Target, a YmaF family protein: MKMHHVHNYYNKTTFDQGHTHKMRGVTSYEIPTGNSHVHSYNGVTTVDRAHVHHYSGVTGPAIPLAGGGHTHEYQGPTTIDQGHCHHYKSLTGKEKATP

Starting antibody Fv: VH: EVQLVESGGGLVQPGGSLRLSCAASGFTISDYLMNWVRQAPGKGLEWVGEIVKLGGEDTTHYAESVKGRFTISRDDSKNSLYLQMNSLKTEDTAVYYCARFRWSLFGDEFDGGGKDPWGQGTTVTVSS VL: DIVMTQTPLSLSVTPGQPASISCKSSQSVQDSDGTNYLNWVLQKPGQSPQRLIYEASNRASGVPDRFSGSGSGTDFTLKISRVEAEDVGVYYCMQLLGNRTFGQGTKLEIK

Computed backbone of the complex, before any changes:
Amino acid sequence: MKMHHVHNYYNKTTFDQGHTHKMRGVTSYEIPTGNSHVHSYNGVTTVDRAHVHHYSGVTGPAIPLAGGGHTHEYQGPTTIDQGHCHHYKSLTGKEKATP
Amino acid sequence: EVQLVESGGGLVQPGGSLRLSCAASGFTISDYLMNWVRQAPGKGLEWVGEIVKLGGEDTTHYAESVKGRFTISRDDSKNSLYLQMNSLKTEDTAVYYCARFRWSLFGDEFDGGGKDPWGQGTTVTVSS
Amino acid sequence: DIVMTQTPLSLSVTPGQPASISCKSSQSVQDSDGTNYLNWVLQKPGQSPQRLIYEASNRASGVPDRFSGSGSGTDFTLKISRVEAEDVGVYYCMQLLGNRTFGQGTKLEIK
């Protein structure tokens, strides 16, 4: 029986209004989607220029890696703060099993 | 328009080295899992290796036939993929393709309509 | 590595007739979540390869519905319900569960 798993993620947002933010976190457990699965995620960016942005979303389905395991694509906008937002597109780390 | 263009192929002697390039346009190459595939004359396709950025870090994997001799790299500022081939053997003679494999329809409308781009290939001949 | 074995290696078909290509893997290409990491790729004469089917049964964008994929685990089939002249080329199955490996290819010709 498969244990539950999560993915770590880490990325920079787009450069907007003269700055960027970093995103770091851990996804939800897998959410089945028929023959594959996805993960939800949310968090708060690093502080830059004295503000942060919030983000949330759902990844794409699993993408298998040649060395074993899988990753997920994620993309979207951040929330608007101080009159602007940023965008992101990246791939998660490999799955990490949880007991 | 999403495109991949390979270059750098040529004639080289056994034991020599060669570096192939793959220029990408229409998408940001570091956002995707990228591959090299080769096809020897009159033969089928053979996967060579992949490069992917996971959680901010690049990871590579290679077919056993090239492991230790070939190195895949990516230059994000040039949106380009490279294959460094060392200790070349006559069995490395092939047309070399770079490719972005699509695993699902996620992001299709953002990626120019769902095609898996392959380059036209660049020919490497290893002969004495 | 997972070895992919295609049969037949060559196929000559009258236009309008069906065609079927078998692909067998040396071990299961099905993940624990039930996904079959099996693609079908076509290389037309003088062209670079193109994806036809992904995850065993899903047609890639722009692929005619006369192409269908089926199977699970170690046994997979590509079917063309009515072969057309433009279908000429070499068909490969490819697994993605581990190091990517291709079948030997099946050359489809019109008779």

The site centres on target residues 59–67, flanked by E73, Q75, K89 and L91, which face the heavy chain, and the N35–H37 loop, which faces the light chain. Numbering is sequential along each chain, and residues without a chain label are the target's. Every structure and outcome here comes from computation, not measurement. The starting antibody is the first baseline.

## Mutant 1

Heavy-chain L33D+G107R accompanies light-chain N99E. The leucine grazes I63–L65, the glycine has no steady partner, and the asparagine's backbone hydrogen-bonds to that of A66. The combination is expected to hurt. The antibody repositions, its aspartate pairing with K12 and its arginine with the L91 backbone, apparently too little compensation for losing the original fit and the A66 bond.

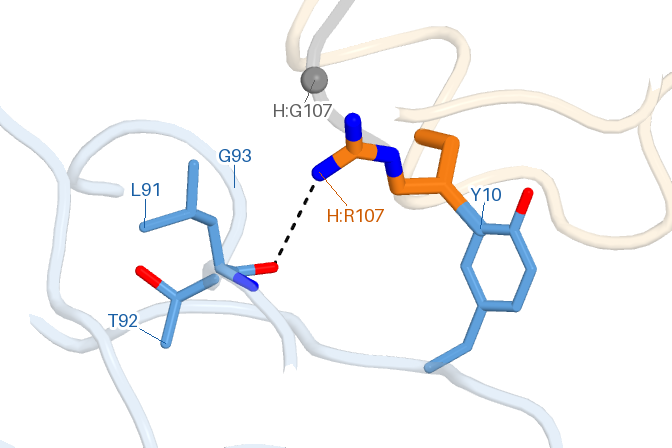
Heavy-chain G107R near Y10 and L91, with the old binder overlaid on the new pose (old side chain gray, new orange, target blue). Throughout, dashed lines are the polar contacts of just the one model drawn; a bond that most other predictions lack is treated as absent in the text.

## Mutant 2

Heavy-chain E50L + light-chain D33Y replaces hydrogen-bond partners of the A66 backbone and H37, respectively. The pair is predicted to destabilize the complex severely. No reliable binding geometry emerges, so blaming either bond is conjecture.

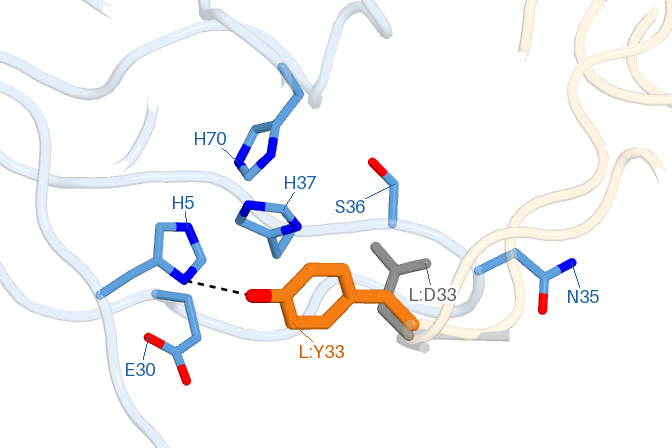
Light-chain D33Y with N35, S36 and H37.

## Mutant 3

Heavy-chain G55A adds a methyl group where glycine bonds backbone to backbone with L91. It is expected to enhance affinity greatly and becomes the baseline. Alanine keeps the bond and rests against Y9, probably gaining nonpolar contact without crowding the backbone.

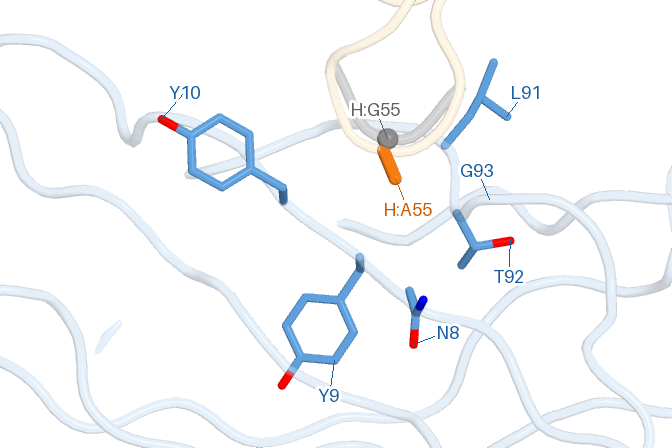
Heavy-chain G55A beside Y9 and L91.

## Mutant 4

Heavy-chain V52Y + light-chain G98W enlarges a valine that brushes L65 and L91 and a glycine that brushes L65 and A66. This is predicted to be very harmful. Tyrosine meets L65 and tryptophan meets G67 and G68, but light-chain R100 loses L65. The rings may crowd an already fitted segment.

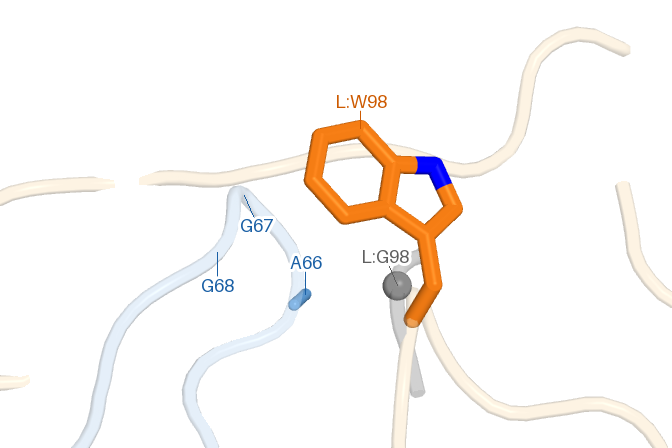
Light-chain G98W beside A66–G68.

## Mutant 5

Heavy-chain A55N+F110Y alters the alanine at Y9 and L91 and a phenylalanine lying against E73 and Q75. It is expected to reduce affinity. Asparagine still touches Y9 but trades the L91 bond for one to the Y10 backbone, while tyrosine finds no lasting partner. Either change could be responsible.

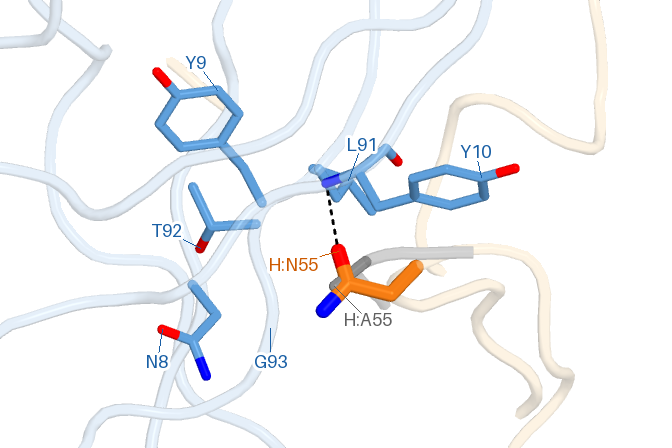
Heavy-chain A55N near Y9, Y10 and L91.

## Mutant 6

Heavy-chain A55S+F110Y revisits the same residues and contacts. The pair is predicted to be harmful. Tyrosine now bonds to the V58 backbone and touches T59, G60, E73 and Q75, but serine only skims its neighbours. Losing alanine's hold on Y9 and L91 is the likelier cost.

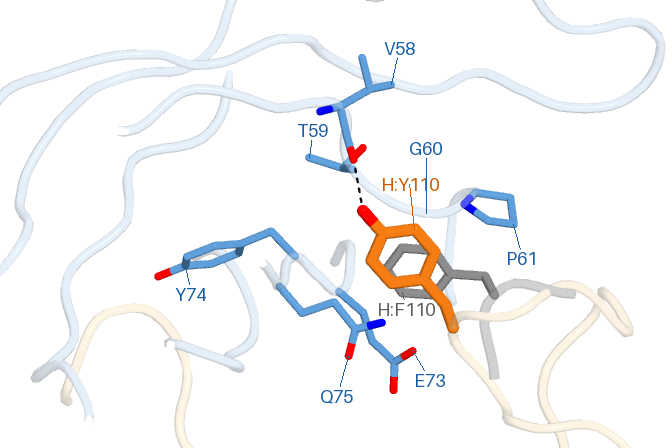
Heavy-chain F110Y near V58, E73 and Q75.

## Mutant 7

Heavy-chain W103H+G107S replaces a tryptophan that now only grazes I63 and P64, and an unengaged glycine. The pair is expected to help and is carried forward. Neither newcomer holds the target steadily, but heavy-chain S104 and F106 engage E73, and heavy-chain L33 meets I63. The benefit may come from the loop settling differently.

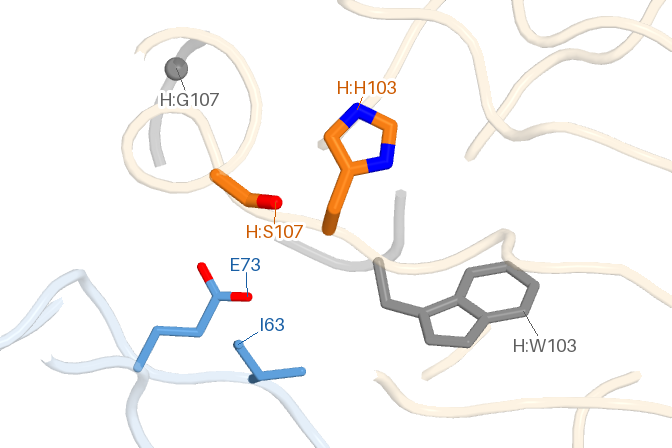
Heavy-chain W103H+G107S with I63 and E73.

## Mutant 8

Light-chain G34E replaces a glycine in faint contact with N35. It is expected to hurt badly. Glutamate touches N35 just as faintly, so local contacts offer no explanation. Farther away, heavy-chain S104 loses E73 and heavy-chain F106 loses Y74 and Q75, suggesting an indirect effect.

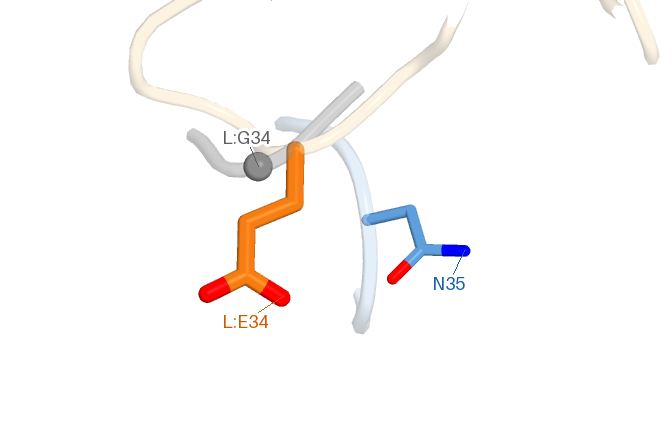
Light-chain G34E beside N35.

## Mutant 9

Light-chain Y37R exchanges a ring that rests on P64. It is predicted to be harmless, and the baseline stands. Arginine also rests on P64, perhaps through its aliphatic stem, while gains and losses elsewhere appear to balance.

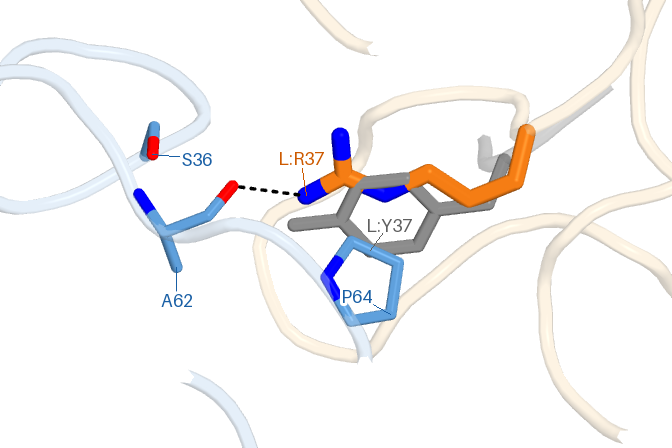
Light-chain Y37R near S36, A62 and P64.

## Mutant 10

Heavy-chain L105Y+F110Y changes two currently unengaged residues, while light-chain N99A changes a backbone partner of A66. Together they are predicted to stabilize the complex, and all join the baseline. Heavy-chain Y105 covers G60 and P61, and its backbone bonds to E73. Heavy-chain Y110 stays unengaged, and alanine preserves the A66 bond. The added contacts plausibly contribute, though no mutation is tested alone.

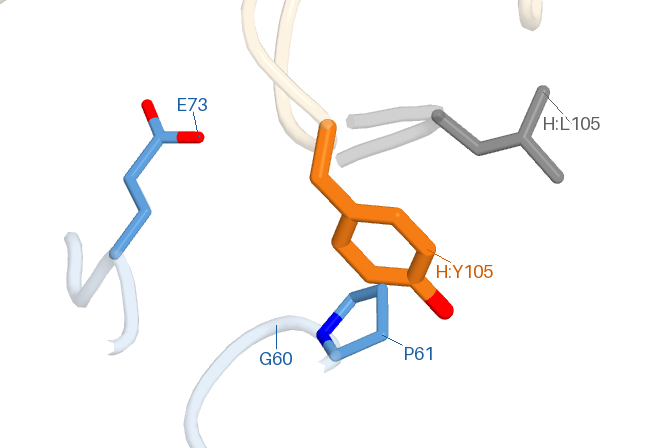
Heavy-chain L105Y beside G60, P61 and E73.

## Mutant 11

Heavy-chain L33Y+Y105F alters the leucine on I63 and the tyrosine at G60, P61 and E73. It is expected to reduce affinity sharply. Phenylalanine retains its predecessor's contacts, while the new tyrosine spans I63 and L65, and light-chain R100 loses its P64 backbone bond. Crowding is a reasonable suspect, although the missing hydroxyl may also matter.

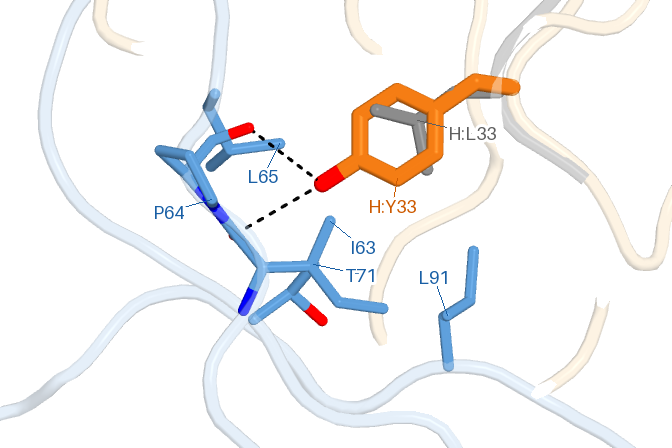
Heavy-chain L33Y near I63–L65.

## Mutant 12

Light-chain D33S shortens a residue that touches S36 and hydrogen-bonds to H37. It is predicted to be neutral and is not retained. Serine keeps only S36, while heavy-chain Y32 regains a bond to K89. The H37 bond seems dispensable.

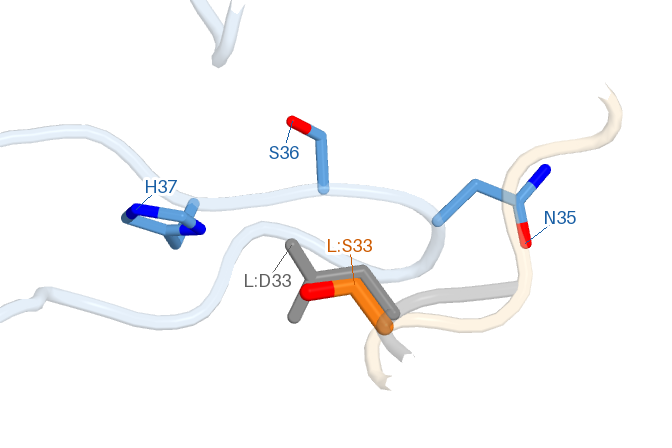
Light-chain D33S beside N35–H37.

## Mutant 13

Heavy-chain Y32R replaces a ring lying against K89. Affinity is expected to change little, so the baseline stays. Arginine places its positive charge near the lysine's; solvent or side-chain flexibility may soften the repulsion.

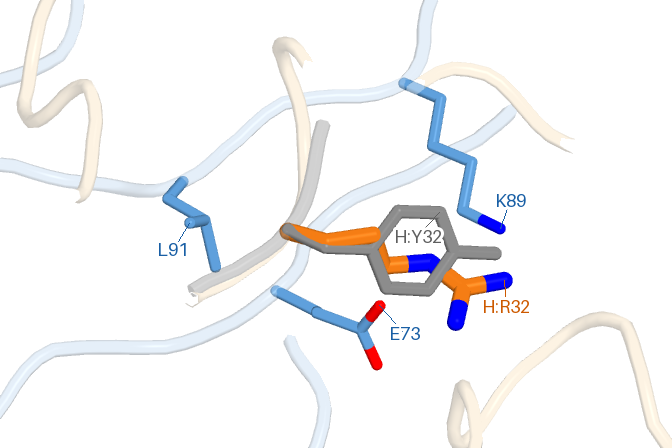
Heavy-chain Y32R near E73, K89 and L91.

## Mutant 14

Heavy-chain D31W+L54Q+A55N changes the aspartate on K89, the leucine on L65 and T71, and the alanine at Y9 and L91. The set is predicted to destabilize the complex. The newcomers bond to the backbones of K89, T92 and Y10, respectively. Such polar contacts require shedding water and may not repay the lost leucine packing and L91 bond.

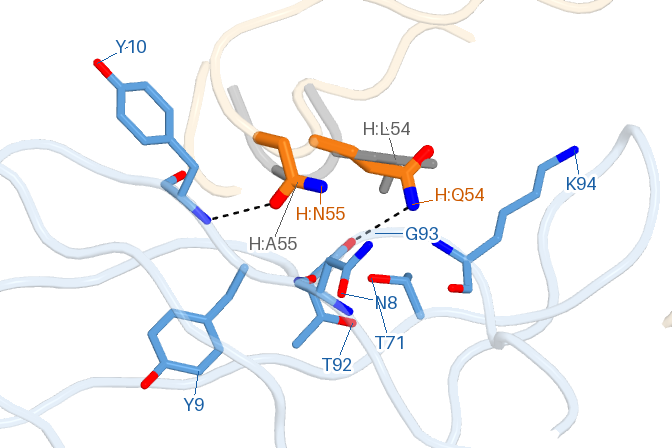
Heavy-chain L54Q+A55N near Y9, Y10, T92 and G93.

## Mutant 15

Heavy-chain E50V accompanies light-chain A99M+R100F. Glutamate and alanine bond to the A66 backbone, and arginine to that of P64. The combination is predicted to be highly harmful. The antibody docks differently, with methionine against M1 and P99 and the other newcomers disengaged. Nonpolar side chains probably cannot replace the polar anchors.

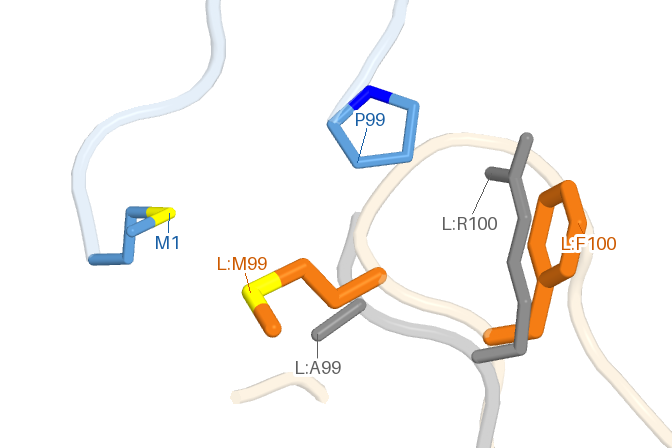
Light-chain A99M+R100F with M1 and P99, the old binder overlaid on the new pose.

## What the predictions favor

Mutant 10 is the best design, predicted to bind far better than the start. It carries heavy-chain G55A+W103H+L105Y+G107S+F110Y and light-chain N99A.

Final antibody: VH: EVQLVESGGGLVQPGGSLRLSCAASGFTISDYLMNWVRQAPGKGLEWVGEIVKLAGEDTTHYAESVKGRFTISRDDSKNSLYLQMNSLKTEDTAVYYCARFRHSYFSDEYDGGGKDPWGQGTTVTVSS VL: DIVMTQTPLSLSVTPGQPASISCKSSQSVQDSDGTNYLNWVLQKPGQSPQRLIYEASNRASGVPDRFSGSGSGTDFTLKISRVEAEDVGVYYCMQLLGARTFGQGTKLEIK

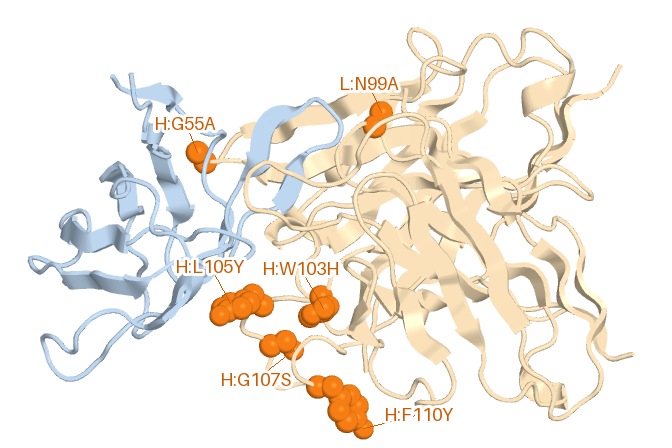
The final complex, target pale blue and antibody pale orange, with side chains that differ from the start as orange spheres.

The predictions favor polar anchors for the P64–A66 backbone, supplied by heavy-chain E50, light-chain R100 and the backbone of light-chain A99. Nearby, heavy-chain L33 and L54 give I63 and L65 modestly sized nonpolar partners. The clearest preference is for alanine at heavy-chain 55, which reaches Y9 while keeping the L91 bond. Aromatic rings at heavy-chain 105 and 106 cover T59–P61 and E73–Q75, with heavy-chain S104 bonding to E73 and K89.

Heavy-chain 32 and light-chain 33 and 37 tolerate the substitutions tried. The predictions disfavor glutamate at light-chain 34. Judging from combined mutations, they also disfavor nonpolar replacements for the charged anchors, polar side chains at heavy-chain 54 and 55, and bulky rings at heavy-chain 33 and 52 or light-chain 98, even when these add contacts.